Substitutions in a nanobody against a GUN4-like protein

A proline, set beside a tyrosine in a surface loop, marked the site where a nanobody was modelled against a GUN4-like protein from the Terrabacteria group. Every structure and binding outcome described here was predicted, and none was measured.

The target sequence: MESDRDLNTMPQEPESSLAEKVARLEKRLDDVLLLLTDTYRYGKLRELLEAGKFREADLETTRVMVEITGKPDQEAITPEDMKRFPCNALMVIDQLWQKYSNDRFGFSVQLSIYQDLGGTMDTIRSQDNKYLRSTSEKVGWRVDNKLIEYDDFDFSLNAAVGAFPGNWWNSPYGAKMANFFLARLIACEI

The starting nanobody: EVQLVESGGGLVQTGGSLRLSCTASGSDTNFRFMGWYRQVPGTQYELVAGITSKGYAYYEDSVKGRFTISRDNAKNTLYLQMNSLKPEDTGMYYCAGHKGYFEPLSWGQGTQVTVSS

Here is the predicted structure of the unmutated complex.
Amino acid sequence: MESDRDLNTMPQEPESSLAEKVARLEKRLDDVLLLLTDTYRYGKLRELLEAGKFREADLETTRVMVEITGKPDQEAITPEDMKRFPCNALMVIDQLWQKYSNDRFGFSVQLSIYQDLGGTMDTIRSQDNKYLRSTSEKVGWRVDNKLIEYDDFDFSLNAAVGAFPGNWWNSPYGAKMANFFLARLIACEI
Amino acid sequence: EVQLVESGGGLVQTGGSLRLSCTASGSDTNFRFMGWYRQVPGTQYELVAGITSKGYAYYEDSVKGRFTISRDNAKNTLYLQMNSLKPEDTGMYYCAGHKGYFEPLSWGQGTQVTVSS
Repeated sequence: MESDRDLNTMPQEPESSLAEKVARLEKRLDDVLLLLTDTYRYGKLRELLEAGKFREADLETTRVMVEITGKPDQEAITPEDMKRFPCNALMVIDQLWQKYSNDRFGFSVQLSIYQDLGGTMDTIRSQDNKYLRSTSEKVGWRVDNKLIEYDDFDFSLNAAVGAFPGNWWNSPYGAKMANFFLARLIACEI
Repeated sequence: EVQLVESGGGLVQTGGSLRLSCTASGSDTNFRFMGWYRQVPGTQYELVAGITSKGYAYYEDSVKGRFTISRDNAKNTLYLQMNSLKPEDTGMYYCAGHKGYFEPLSWGQGTQVTVSS
């Protein structure tokens, strides 16, 4: 029995190792894209996150998002405004929070927690508050079925996974705003 | 323990006007948001118009330019001026409010609005 096996194939890393290398390169490319984005708009947020000043970074996140809507303050933003919130802005803010929190914080982390707890586009459309309440407990905003005061948050890396951004979610429209924002995150593939 | 009491509903012809009122009473009437909801038959409540404690107003597209929401914080009263009424505006209208995000709405008992063709 003749074997004509061709031995000219280069040694290669296992496929899981190649996938890991691709993921690392994709992350480095994302970092370069952040450097090419509007540093004027996001530069203060990045500085605060890099310094570990998460309370200030959380408030700066709200300021930047309000600025993007063109509204005078957070209370002026309506659920309808979420339908048009720029996807690239959400991606940049999310990537900054993830980068400087060892992937513990960010909108994508919060969406993932909502989904892991059973939230879906159907629960968003029906405004089923069960999953929002569960998410708020999981991310550390609610203790004993009560929202805690903002000044009582843990503003360190020891905070619950998904705790930040936190202040942005504080809308007078309550769960209605939260559901519209979750729908926007999904539509933007955050 | 807060109570919301609506008034001002009724029967009106197409093109007519109504003014709904909602008075809040009880131990904590400091709502960050108050609104008028209409029950969608068979499913859920729809926010028709809302207003924050700072006075920012929201309107559903179908009522913009016809309805005006306002709030008198000193009297703990929410108003909805409904002009140019159409038969599709018919429904049970509820006053409701939030005191913070994710908190349950406090609801009134509702007032019926019926617009005849």

Residues are numbered sequentially along each chain, with no antibody numbering scheme. In the starting model, the nanobody's first binding loop, CDR1, lay against that pair, target Pro172 and Tyr173. CDR2 met an acidic patch formed by target Asp73 and Glu75, while CDR3 reached a hydrophobic surface around target Trp141. Each mutant was made from, and compared with, the best design so far, called the reference.

Here was the call for His98Lys, in CDR3: predicted binding was sharply down. The histidine had rested against target Tyr173, and with lysine the nanobody could not be placed reliably. A long, charged chain may have been a poor substitute for a compact ring there, and the starting design remained the reference.

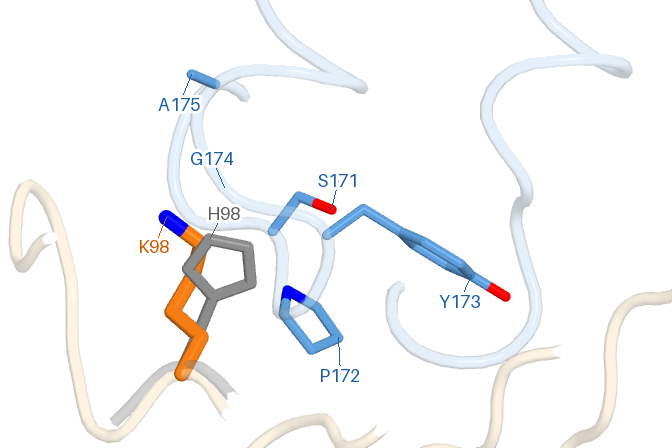
His98Lys laid onto the reference pose, with the old side chain in gray, the new one in orange and target Ser171 through Ala175 in blue. Each close-up shows one of several predicted models, with close polar atoms joined by dashes; a bond that most other predictions lack is treated as absent in the text.

Against the reference, Tyr58Asp in CDR2 was computed to bind better. The tyrosine had leaned on target Thr78 and Tyr173, whereas the aspartate only grazed Tyr173. Binder Leu47 left target Lys176 and binder His98 left Tyr173, but binder Arg32 and Tyr101 found hydrogen bonds to the target backbone at Asn170 and Gly166, respectively. Removing the bulky ring perhaps let the loops settle differently. This mutant became the reference.

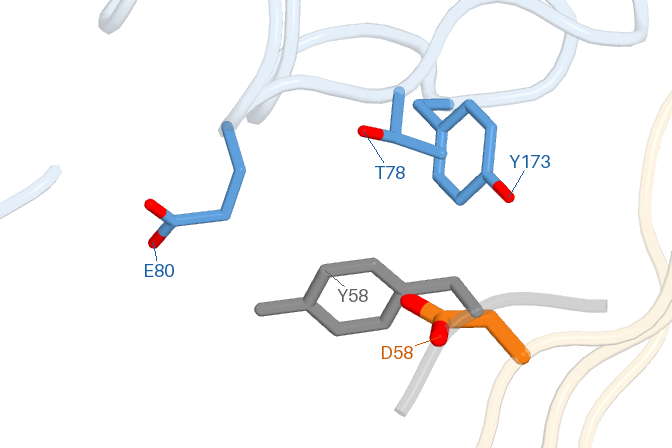
Tyr58Asp with target Thr78, Glu80 and Tyr173.

Applied to this binder, Ser53Arg/His98Lys was predicted to be highly detrimental. Ser53, in CDR2, had hydrogen-bonded to target Glu75, and His98 now bonded to the backbone of target Pro172 and Gly174. The mutant gave no trustworthy complex, so the harm could not be divided between its substitutions.

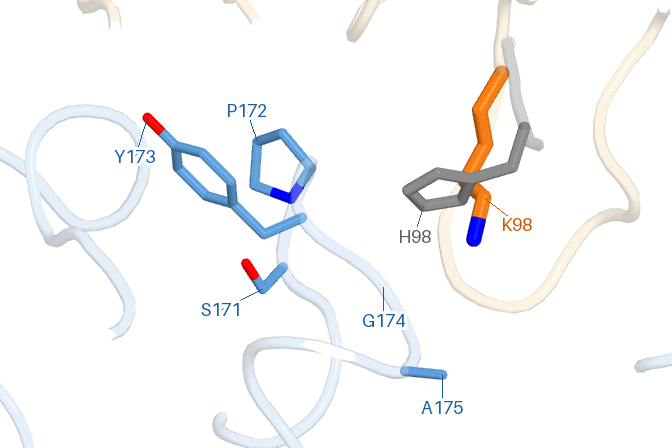
His98Lys, from the double mutant, with target Ser171 through Ala175.

For His98Lys alone on the new reference, the call was again a steep fall in predicted binding. No dependable pose emerged, so this substitution needed no help from Ser53Arg to disrupt the model. Histidine holds its hydrogen-bonding atoms in a rigid ring, which probably suited the target backbone near Pro172 better than a mobile amine did.

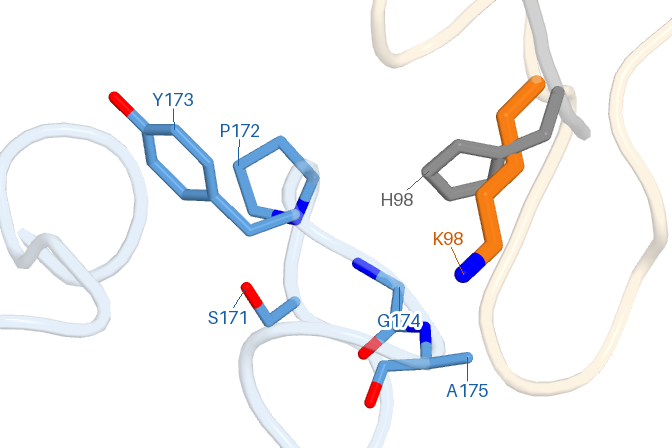
His98Lys laid onto the reference pose, beside target Pro172, Tyr173 and Gly174.

Compared with the reference, Lys54Thr in CDR2 came out worse in predicted binding. The lysine had formed a salt bridge with target Asp73 and lain along Glu75. Threonine hydrogen-bonded to Glu75 but had no charge to offer Asp73, suggesting that this acidic patch favored a positive partner. Lys54 stayed.

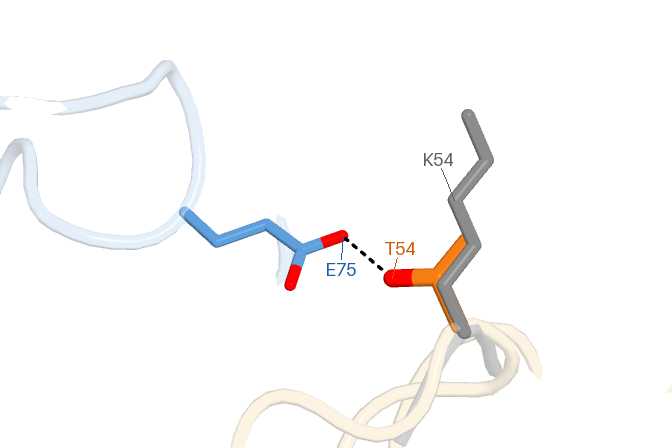
Lys54Thr beside target Glu75, with the reference laid onto the mutant's pose.

In CDR3, Gly100Lys/Tyr101Gly was predicted to be beneficial for binding. The new lysine made a salt bridge with target Glu149, where glycine had only brushed Leu147 and Asn170. Removing the tyrosine gave up contacts with target Trp141, Leu147, Trp169 and Asn170, but the new glycine formed a backbone-to-backbone hydrogen bond with target Ala175. The added charge, the freer backbone or both could have been responsible. Both substitutions were carried forward.

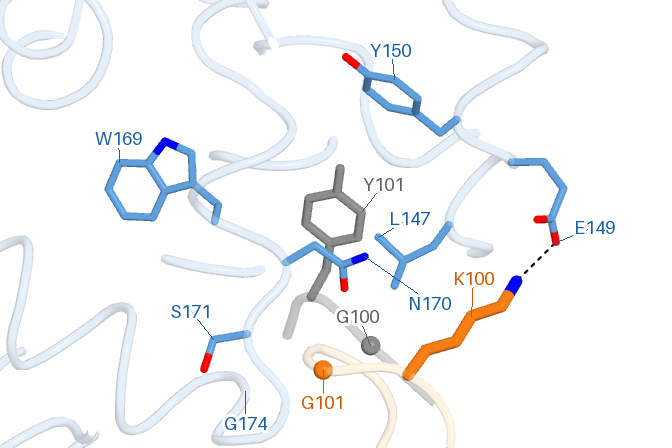
Gly100Lys/Tyr101Gly with target residues including Leu147, Glu149, Trp169 and Asn170.

The call for Phe33Tyr, in CDR1, was that modelled binding dropped a long way. Both rings sat against target Pro172 and Tyr173, and the small shifts in CDR3 contacts did not explain so large a loss. One possibility was that the added hydroxyl was costly to bury without a hydrogen-bonding partner. The phenylalanine was kept.

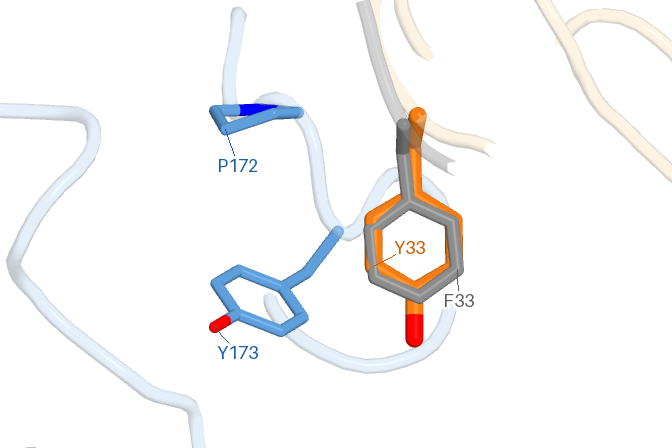
Phe33Tyr with target Pro172 and Tyr173.

Set against the reference, Glu103Asp in CDR3 was computed to bind far better. The glutamate had merely skimmed target Leu147, while the aspartate formed a salt bridge with target Arg142. Next door, binder Phe102 exchanged target Leu147 for Leu132 and Ser136, and binder Lys100 lost its bridge to target Glu149. With the charge unchanged, the gain probably came from geometry: a side chain shorter by one methylene placed its carboxylate where the arginine could meet it. This mutant became the reference.

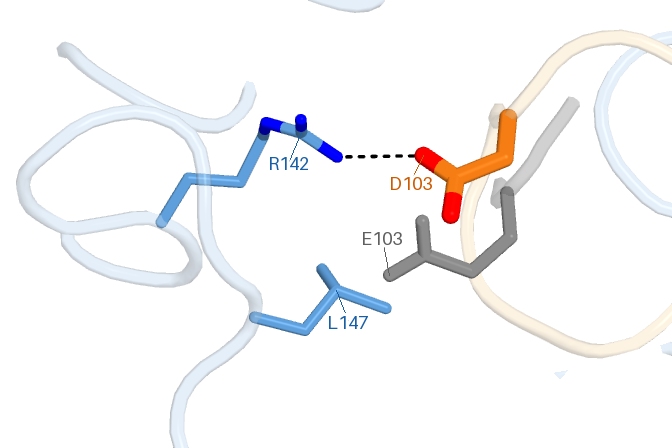
Glu103Asp with target Arg142 and Leu147.

Applied to that design, Phe33His/Tyr56Arg was predicted to be very harmful to binding. Phe33 had covered target Pro172 and Tyr173. Tyr56, in CDR2, had spread across target Pro72, Asp73, Glu75 and Ala76 and hydrogen-bonded to Asp73. Although arginine might seem suited to such acidic neighbors, the mutant had no credible docked arrangement, and either substitution could have been the cause.

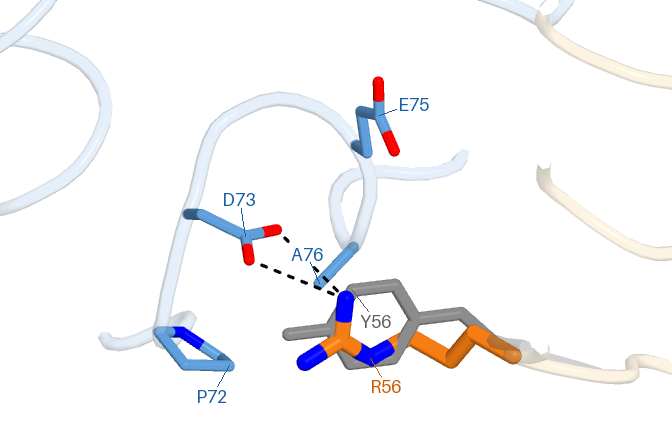
Tyr56Arg with target Pro72, Asp73, Glu75 and Ala76.

For Tyr56Leu/Lys100Val, the prediction put binding far down. Leucine could supply neither the flat ring nor the hydroxyl that Tyr56 had presented to target Asp73, and valine was much shorter than the lysine that now lay against target Leu147. The model was too uncertain to show which difference mattered.

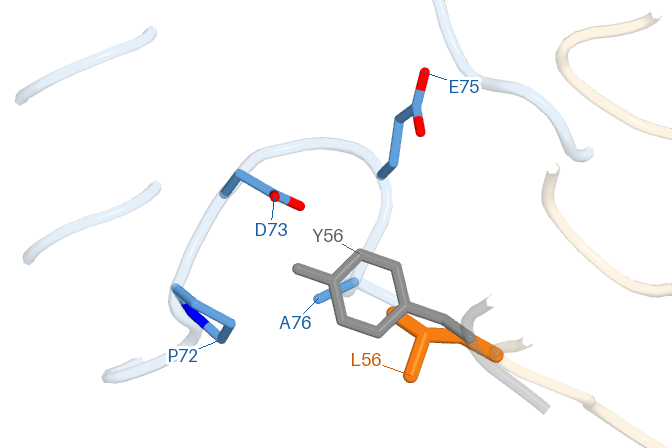
Tyr56Leu with target Pro72, Asp73, Glu75 and Ala76.

Relative to the reference, Phe33Tyr/His98Arg was expected to bind far worse. Locally, little changed: the tyrosine still met target Pro172 and Tyr173, and the arginine kept the histidine's contacts with Pro172 and Gly174. Farther along CDR3, however, Asp103 lost its salt bridge to target Arg142, and Phe102 left target Leu132. Since Phe33Tyr had already fared badly alone, the arginine's own effect remained unknown.

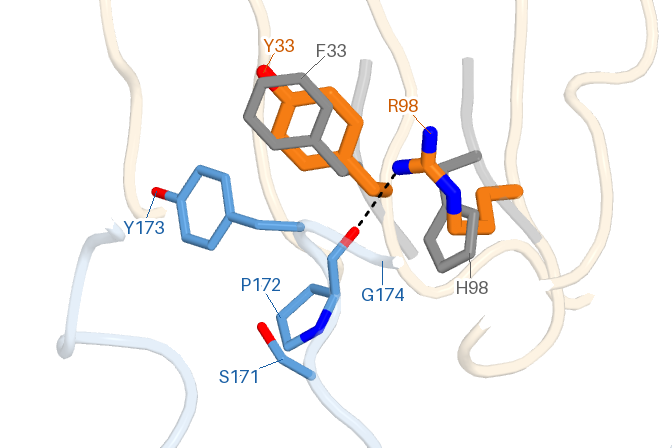
Phe33Tyr/His98Arg with target Ser171 through Gly174.

In CDR1, Arg32Met was predicted to be strongly detrimental to binding. The arginine had hydrogen-bonded to both the backbone and the side chain of target Asn170. Methionine lay against Asn170, Ser171 and Pro172 without those bonds, and the bridge from binder Asp103 to target Arg142 also disappeared. Filling the space apparently could not replace the polar anchoring, and Arg32 stayed.

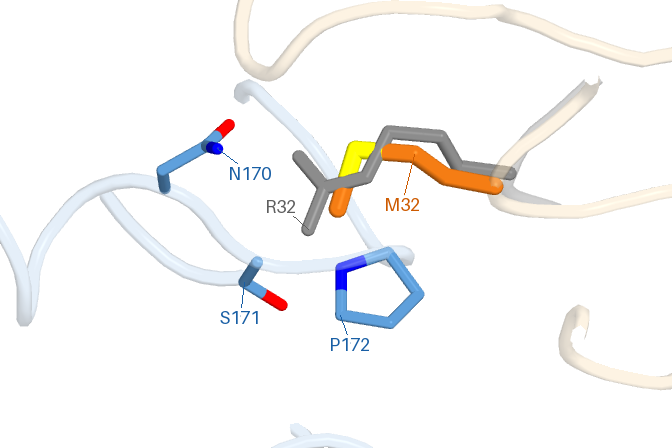
Arg32Met with target Asn170, Ser171 and Pro172.

Here was the call for Lys100Leu: predicted binding was down. The lysine had rested on target Leu147, which the leucine scarcely reached, and binder Phe102 lost contact with target Trp169. Even without its earlier salt bridge, lysine seemed to contribute through its length, its charge or both.

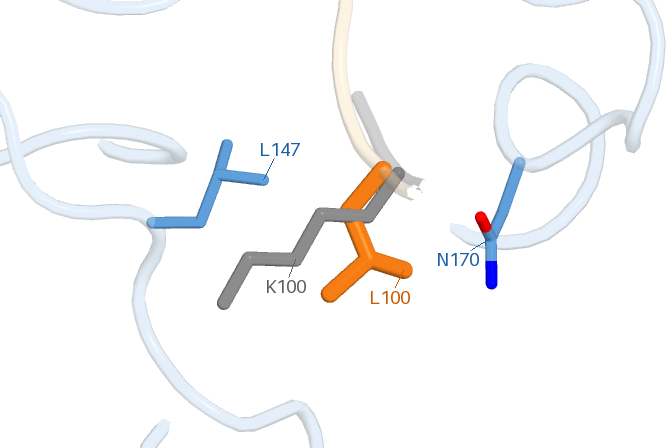
Lys100Leu with target Leu147 and Asn170.

Against the same reference, Lys100Glu was computed to bind far worse. The glutamate made no lasting contact with the target, and binder Phe102 slipped from target Leu132 and Ser136 toward Leu147. Repulsion from target Glu149 was a plausible reason why a negative side chain fared poorly here, in keeping with the order of lysine, then leucine, then glutamate.

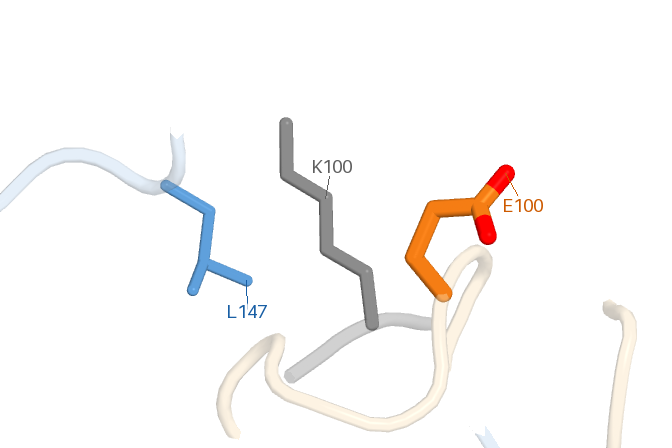
Lys100Glu with target Leu147.

Introduced together, Tyr56Ser/Gly101Ala was predicted to be severely damaging to binding. Serine removed the ring that had spanned the target surface from Pro72 to Ala76. Alanine added a methyl group and restricted the backbone where glycine had passed lightly by target Leu147, Gly174 and Ala175. No reliable complex was obtained, leaving the two effects unresolved.

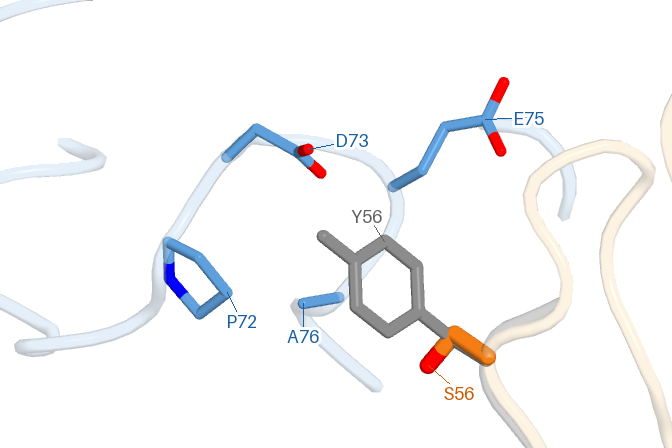
Tyr56Ser laid onto the reference pose, with target Pro72, Asp73, Glu75 and Ala76.

The call for Phe33Leu was that predicted binding stayed about flat. Leucine kept the contacts with target Pro172 and Tyr173, and the binder's framework residue Leu47 also came against Tyr173. Taken with the tyrosine result, this suggested that position 33 needed a nonpolar side chain more than an aromatic one. With no clear gain, the reference was retained.

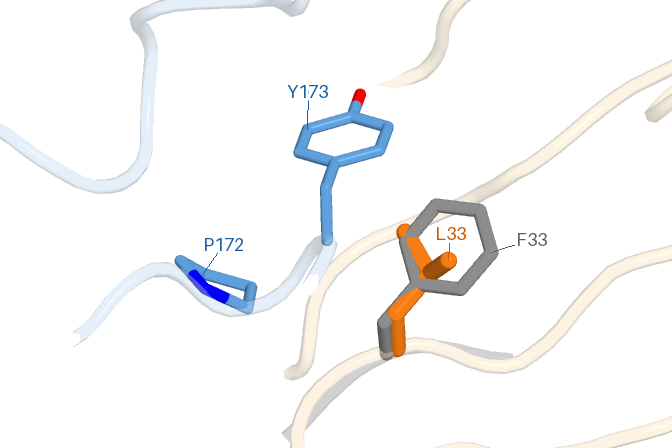
Phe33Leu with target Pro172 and Tyr173.

The best design overall was Tyr58Asp/Gly100Lys/Tyr101Gly/Glu103Asp. It had a confidently modelled interface and was predicted to bind far better than the starting nanobody.

Its sequence: EVQLVESGGGLVQTGGSLRLSCTASGSDTNFRFMGWYRQVPGTQYELVAGITSKGYADYEDSVKGRFTISRDNAKNTLYLQMNSLKPEDTGMYYCAGHKKGFDPLSWGQGTQVTVSS

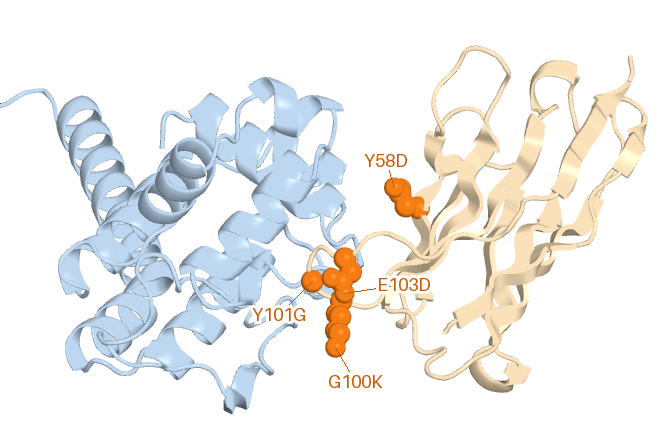
The whole final complex, with the target in pale blue, the binder in pale orange and the side chains that differ from the start as orange spheres.

Around the target's Pro172 loop, the predictions favored a mix of polar anchors and nonpolar cover: binder Arg32 hydrogen-bonding to target Asn170, binder His98 bonding to the loop's backbone, and phenylalanine or leucine at position 33. At target Asp73 and Glu75, they favored a positive side chain at binder position 54. Binder Ser53 and Tyr56 also engaged that patch, though they were only ever replaced alongside other residues. At binder position 58, a small aspartate was preferred to tyrosine.

In CDR3, the predictions favored lysine at 100 together with glycine at 101, and a short acid at 103 to meet target Arg142. These flanked binder Phe102, which was never varied but lay against target Leu132, Trp141 and Trp169. The changes they argued against were a hydroxyl on the ring at 33, lysine at 98, leucine or especially glutamate at 100, and any loss of the hydrogen bonds at 32 or the salt bridge at 54.